A surface built largely from aromatic rings, leucine and proline offers a binder few side-chain hydrogen bonds, so the chemical problem is to cover it closely without crowding it. Such a site, formed by short helices and their neighbouring loops, was addressed here on bacterial NADH-quinone oxidoreductase subunit I with a nanobody (VHH). All structures and binding effects described were computed, and however plausible, none was measured.

Target sequence: MEKESTTKTPPKIKGEVFIKKERCKGCGFCIQFCPSKVLAFSKEFNEKGYHFPEAVNPDACIGCNLCGLYCPDFAIFSVREKKSK

Starting nanobody: QVQLVESGGGLVQAGGSLRLSCAASGLTSSILIEGWFRQAPGKEREFVAAIARDGGTAYADSVKGRFTISRDNSKNTQYLQMNSLKPEDTAVYYCAALERYGYYYYGGILYWGQGTQVTVSS

The two are predicted to dock like this:
């Protein structure tokens, strides 16, 4: 059997991202610098007329908060959470 | 306070190269990202490339492998090397810098340059 190693998921830090879409002015830094590719622009516009980020791969978030650090509008941030299981 | 001045734009034949420079003054240690956006007539401004303070880089898919962003810390200048230029790269290119005001003030200010025209002819 060529698959001898078990891909056991080691304990990993999971995070959760929070998006306040109406603050966003569409710069895209959160999307571009997300190491886990959690985010993409919505096809919708917020009330200011900007595309805003959405979590298209939320299970990949590690809670590093680069999105919050790099957001000029405080429209997004993430936090770490304990692995629940 | 922070001022960004682009240079290096111009007219170039398809397949050619250009190097854009963005010289910054008034920068503080709180500048976290420097980068480039572009806007063609009738289109929305779009992200091109950026470099974070920690050295991480990001590129739009349309420019990956052709454009390279870099910094010269001694000159407070960042560069965009543009190779294999195509007519669809024609746009006004804007440099940008993100300044953060510390932990009391989530968010920050995104400063913009005046823009430099890049025209790629067939």

Residues were numbered sequentially along each chain, not by an antibody scheme. Each variant was made from, and compared with, the best design at that point, called the incumbent.

## Variant 1: L110V

Binder L110, in CDR3, lay against target F29 and P72. With valine in its place, computed binding went down sharply, and no reliable pose emerged. Valine is one carbon shorter and branches near the backbone, so it probably could not span both target rings.

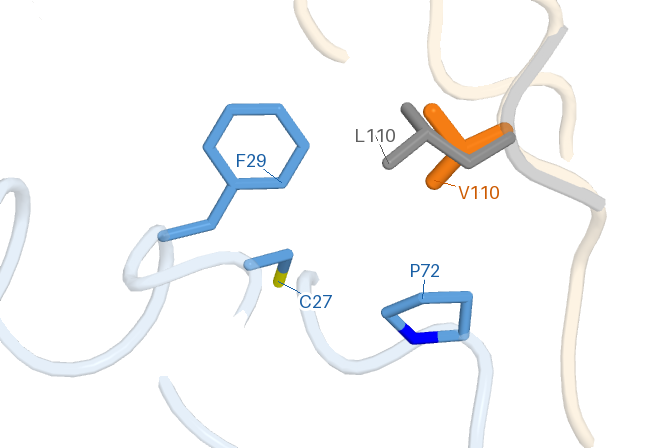
L110V with target C27, F29 and P72; in close-ups the old side chain is gray, the new one orange and target residues blue. Each close-up shows one of several predicted models, with close polar atoms joined by dashes; the text counts only contacts that most of the models share.

## Variant 2: Y59T

Y59, in the binder's CDR2, only grazed target Q32. The threonine variant ranked far worse and could not be placed with confidence. So slight a contact did not explain the loss; the ring may have supported the nanobody's own structure.

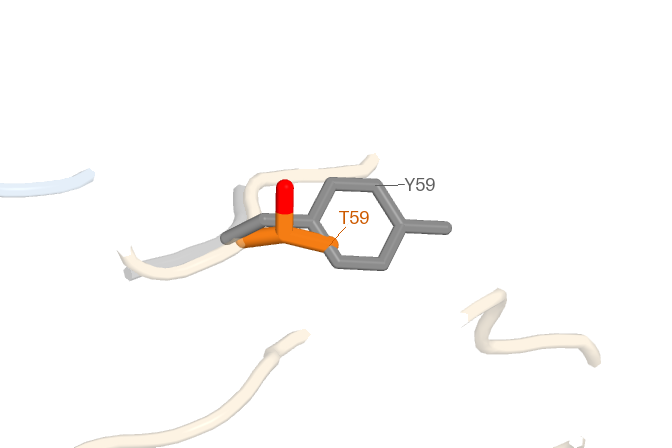
Y59T laid onto the earlier pose, with no target residue close enough to draw.

## Variant 3: L110H

Histidine replaced the binder leucine that touched target F29 and P72. This change was predicted to be very harmful, leaving the binding mode uncertain. A flat, polar imidazole was presumably a poor match for two nonpolar partners.

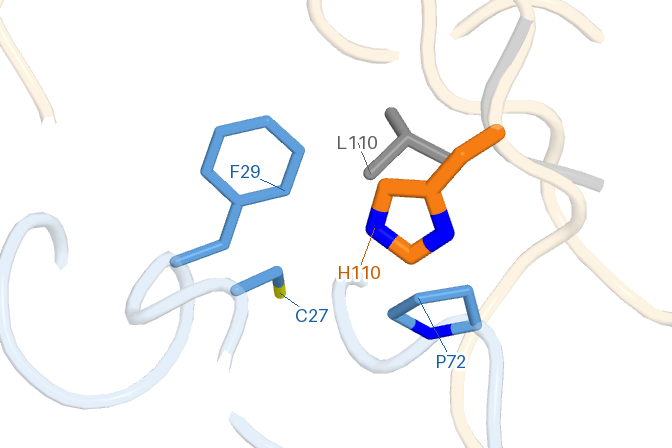
L110H laid onto the earlier pose, with target C27, F29 and P72.

## Variant 4: I33T

Binder I33, in CDR1, contacted three aromatic residues on the target's helices: F29, F33 and Y70. The threonine variant was predicted to bind far worse and had no dependable pose. Threonine keeps the branching of isoleucine but is smaller, and likely put a hydroxyl where the rings needed hydrocarbon.

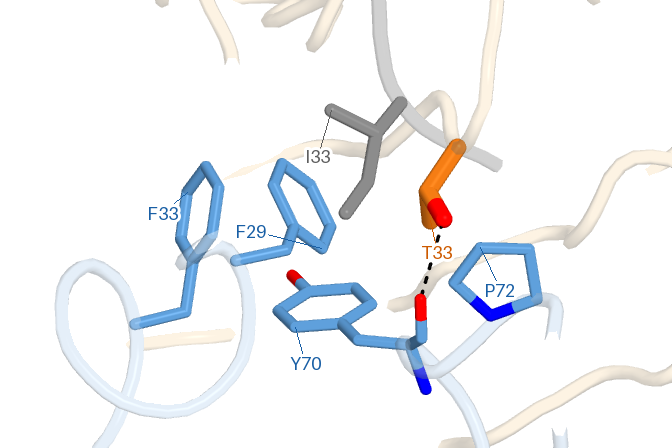
I33T with target F29, F33, Y70 and P72.

## Variant 5: L98D/Y106I

In the binder's CDR3, L98 rested on target F29, Y70 and P72, and Y106 on target F74. Computed binding fell steeply when both were changed, and no convincing complex formed. Burying a carboxylate among nonpolar groups would be costly, but its effect could not be separated from the loss of the tyrosine ring.

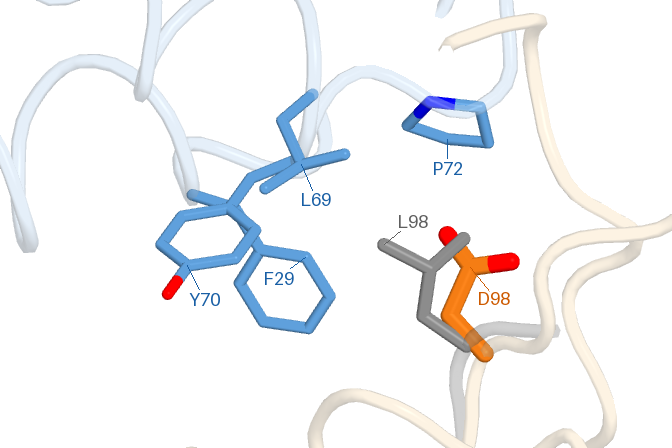
L98D laid onto the earlier pose, with target F29, L69, Y70 and P72.

## Variant 6: G108L

Binder G108, in CDR3, formed a backbone-to-backbone hydrogen bond with target P72. Leucine here ranked worse, and its pose was unreliable. Glycine allows close approach and unusual backbone angles, either of which a bulky side chain might have prevented.

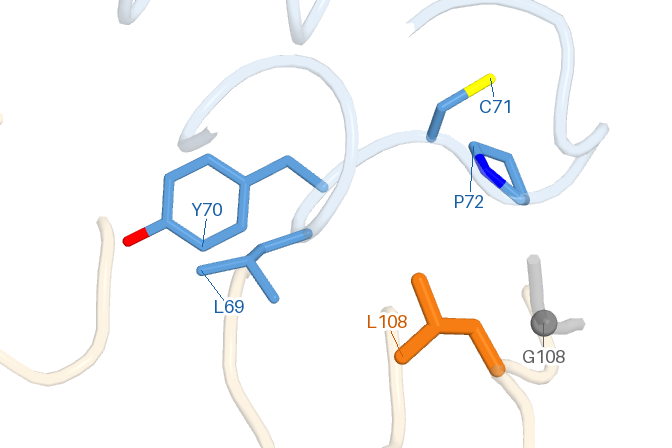
G108L with target L69, Y70, C71 and P72.

## Variant 7: A52T/G56S

Both changes fell in the binder's CDR2, where A52 sat against target F33 and G56 merely brushed it. Computed binding went up, and this variant became the incumbent. T52 kept the F33 contact and also reached target Y70, while S56 remained marginal. The larger threonine plausibly filled space beside the two rings, although the pair was not separated here.

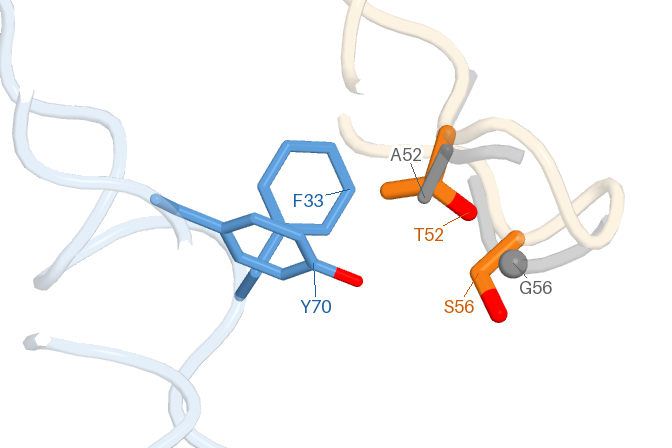
A52T/G56S with target F33 and Y70.

## Variant 8: L110I

In the new incumbent, binder L110 still bridged target F29 and P72. Its isomer, isoleucine, was predicted to bind worse. I110 retained P72 but exchanged F29 for target C27. Elsewhere, binder L32 gained target Y70, and binder E44 lost target F45. Since size and hydrophobicity were essentially unchanged, the position of the branch probably mattered.

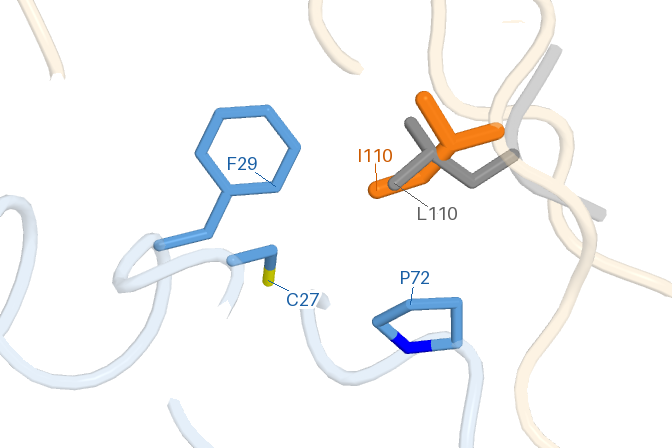
L110I with target C27, F29 and P72.

## Variant 9: E99D

Binder E99, in CDR3, had no persistent contact with the target. Shortening it to aspartate was predicted to be strongly harmful, and no trustworthy pose remained. Target contacts offered no explanation. The longer side chain may have helped shape the loop carrying the neighbouring L98.

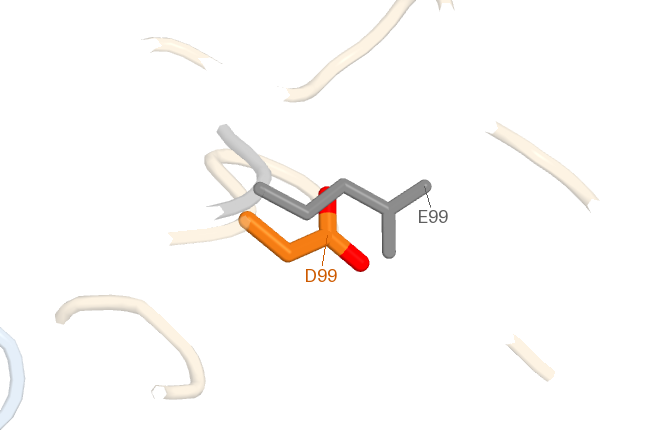
E99D laid onto the earlier pose, with no target residue close enough to draw.

## Variant 10: L32F

Binder L32, in CDR1, leaned on target L69. Phenylalanine at this position ranked worse. The ring touched both L69 and Y70 of the target, and binder G107 gained a backbone hydrogen bond with target C71, but binder L98 lost target F29. The added bulk may have won peripheral contacts at the expense of a central one.

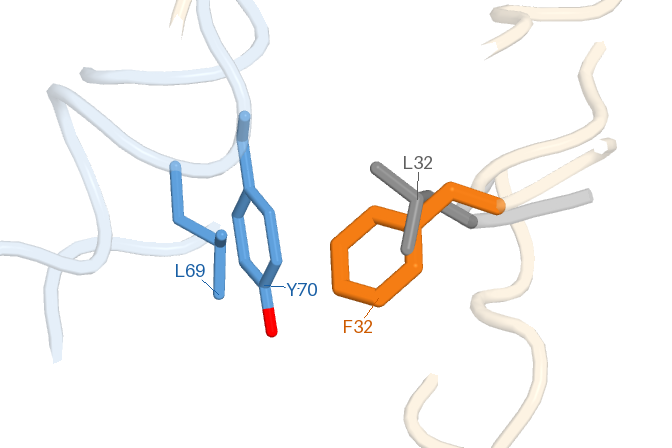
L32F with target L69 and Y70.

## Variant 11: Y59W/Y106L

In the incumbent, binder Y59 lightly touched target Q32, and binder Y106 only skimmed target G68 and L69. Computed binding went down with the two changes. W59 stayed at the fringe of Q32, while L106 made a faint contact with target F74. These minor differences explained little, and neither change could be blamed alone.

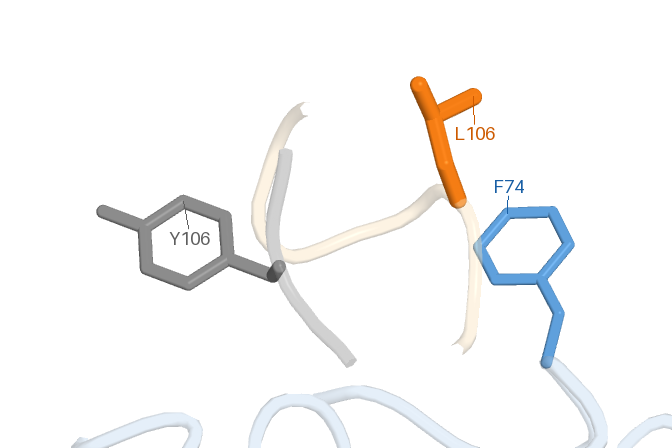
Y106L with target F74, the old binder laid onto the new pose.

## Variant 12: A58V/Y59F

In the binder's CDR2, A58 fitted against target Q32 and F33, and Y59 grazed target Q32. The double variant was predicted to bind much worse. Both new residues kept the same partners, but the overall pose moved. Valine may have been too large for a close approach to the helix, though the missing tyrosine hydroxyl could also have contributed.

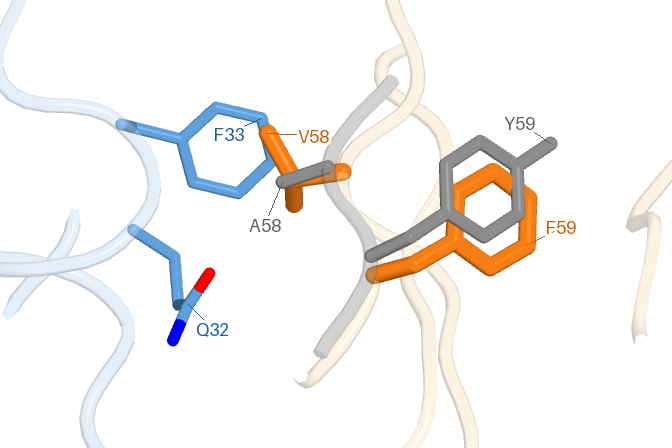
A58V/Y59F with target Q32 and F33.

## Variant 13: L110F

Phenylalanine took the place of the binder leucine beside target F29 and P72. The variant ranked far below the incumbent, with no credible pose. A larger, rigid ring probably did not fit. Together with the valine, histidine and isoleucine results, this suggested a requirement for leucine's shape as well as its nonpolar character.

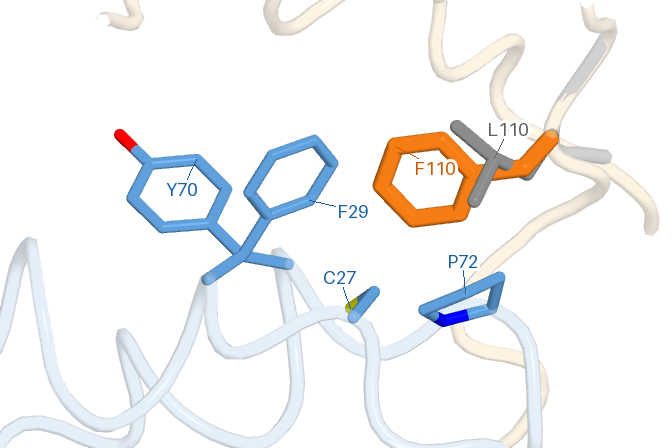
L110F laid onto the earlier pose, with target C27, F29, Y70 and P72.

## Variant 14: I33Y/T57L

Binder I33 occupied the cluster of target F29, F33 and Y70, whereas binder T57, in CDR2, made only a glancing contact with target F33. Together the changes were predicted to be very harmful, and the binder's placement became uncertain. Tyrosine could have overcrowded the cluster, but a role for L57 was not excluded.

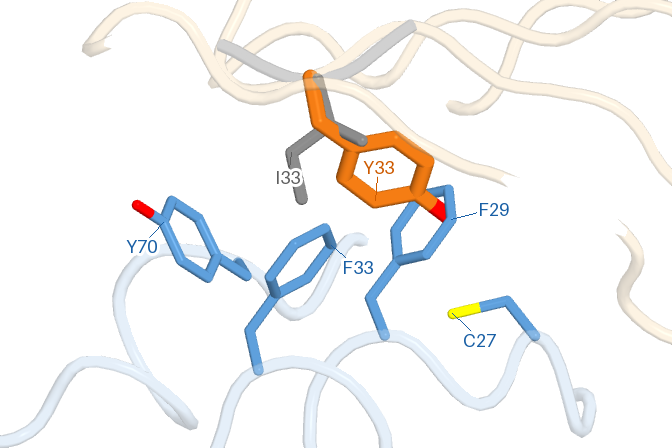
I33Y laid onto the earlier pose, with target C27, F29, F33 and Y70.

## Variant 15: I109K

Binder I109, in CDR3, made no lasting contact with the target. The lysine variant was predicted to bind better and became the incumbent, retaining A52T/G56S. K109 likewise had no stable partner on the target, but binder framework residue E44 gained a hydrogen bond to target H51. The benefit therefore seemed indirect; a charged side chain may have suited a solvent-facing position or subtly adjusted the loop.

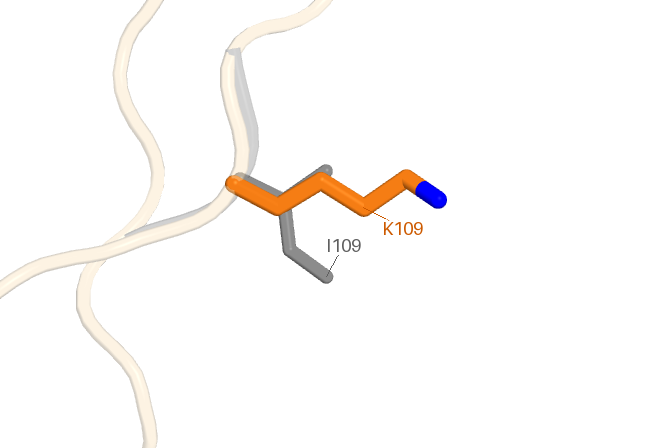
I109K, with no target residue close enough to draw.

## Variant 16: I33L

Leucine replaced the binder isoleucine that touched target F29, F33 and Y70. Computed binding went down. L33 kept all three partners and binder Y106 gained target F74, but the hydrogen bond from binder E44 to target H51 disappeared. Moving the branch may have altered how the nanobody sat, even with the same rings in contact.

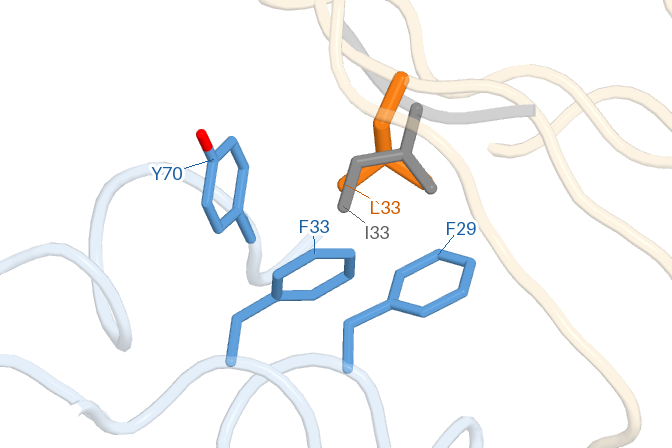
I33L with target F29, F33 and Y70.

## Variant 17: I33S

The same binder isoleucine, set among target F29, F33 and Y70, was changed to serine. This variant ranked much worse and yielded no well-defined complex. As with threonine, a small polar side chain probably left the aromatic cluster underfilled.

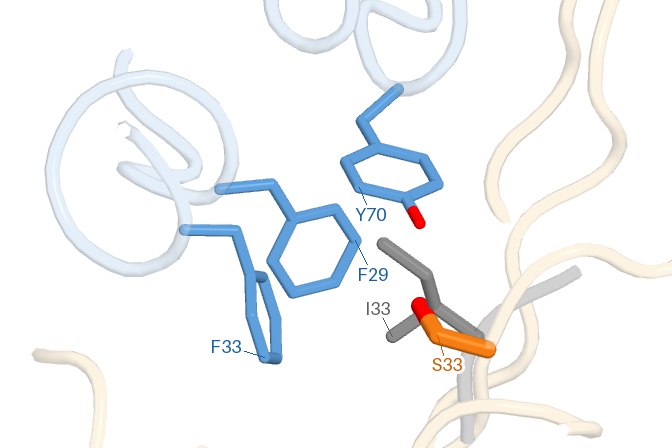
I33S laid onto the earlier pose, with target F29, F33 and Y70.

## Variant 18: T52S/Y101F

Binder T52 contacted target F33 and Y70, and binder Y101, in CDR3, lay against target F74. The pair of changes was predicted to be harmful. S52 kept F33 but lost Y70, and F101 had no consistent target contact, although binder L32 picked up target Y70. The threonine methyl and the tyrosine hydroxyl may both have been useful, but their contributions were not resolved.

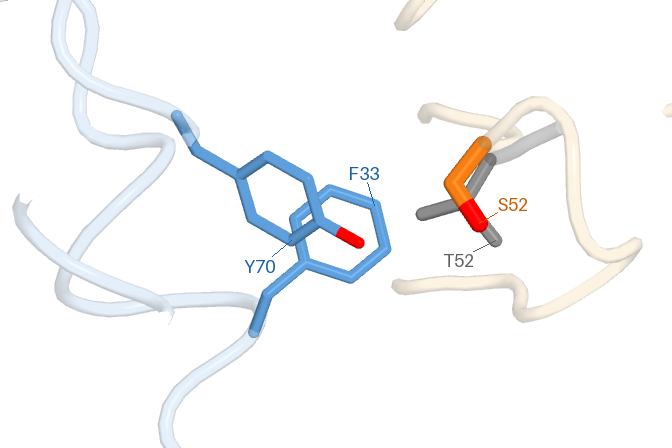
T52S with target F33 and Y70.

## The resulting design

Variant 15, carrying A52T/G56S/I109K, was the best overall. It ranked far better than the starting nanobody, and its predicted interface was of moderate confidence.

Final sequence: QVQLVESGGGLVQAGGSLRLSCAASGLTSSILIEGWFRQAPGKEREFVAAITRDGSTAYADSVKGRFTISRDNSKNTQYLQMNSLKPEDTAVYYCAALERYGYYYYGGKLYWGQGTQVTVSS

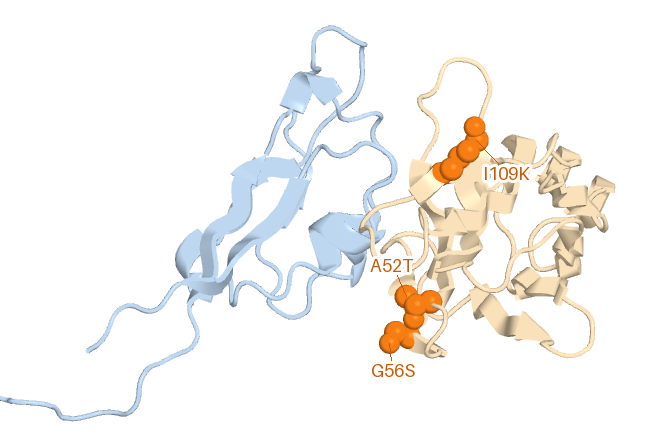
The whole final complex, with the target pale blue, the binder pale orange and side chains that differ from the start as orange spheres.

## What the predictions favored

The modelled interface centred on target F29, F33, Y70 and P72, covered by closely fitted aliphatic side chains. The predictions favored isoleucine at binder position 33 and leucine at 110, where even the isomers ranked worse. Binder L98 shared this core, although it was changed only as part of a pair. Binder framework residues F37 and F47, never varied, also covered target F29.

Around target F33, the preferred binder had small residues: A50, T52 and A58, with threonine also reaching target Y70. Near target L69 and P72, the predictions favored leucine at binder position 32 and glycine at 108. At the rim of the final model, binder Y101 met target F74, binder Y106 and the G107 backbone engaged target L69, and binder E44 and R45 hydrogen-bonded to target H51 and the K25 backbone, respectively.

The changes to avoid, by these predictions, were polar, shortened or enlarged side chains at binder positions 33 and 110, and added bulk at 32 or 108. Residues with little target contact were not necessarily free to vary: lysine was favored at binder position 109, but Y59 and E99 were best retained.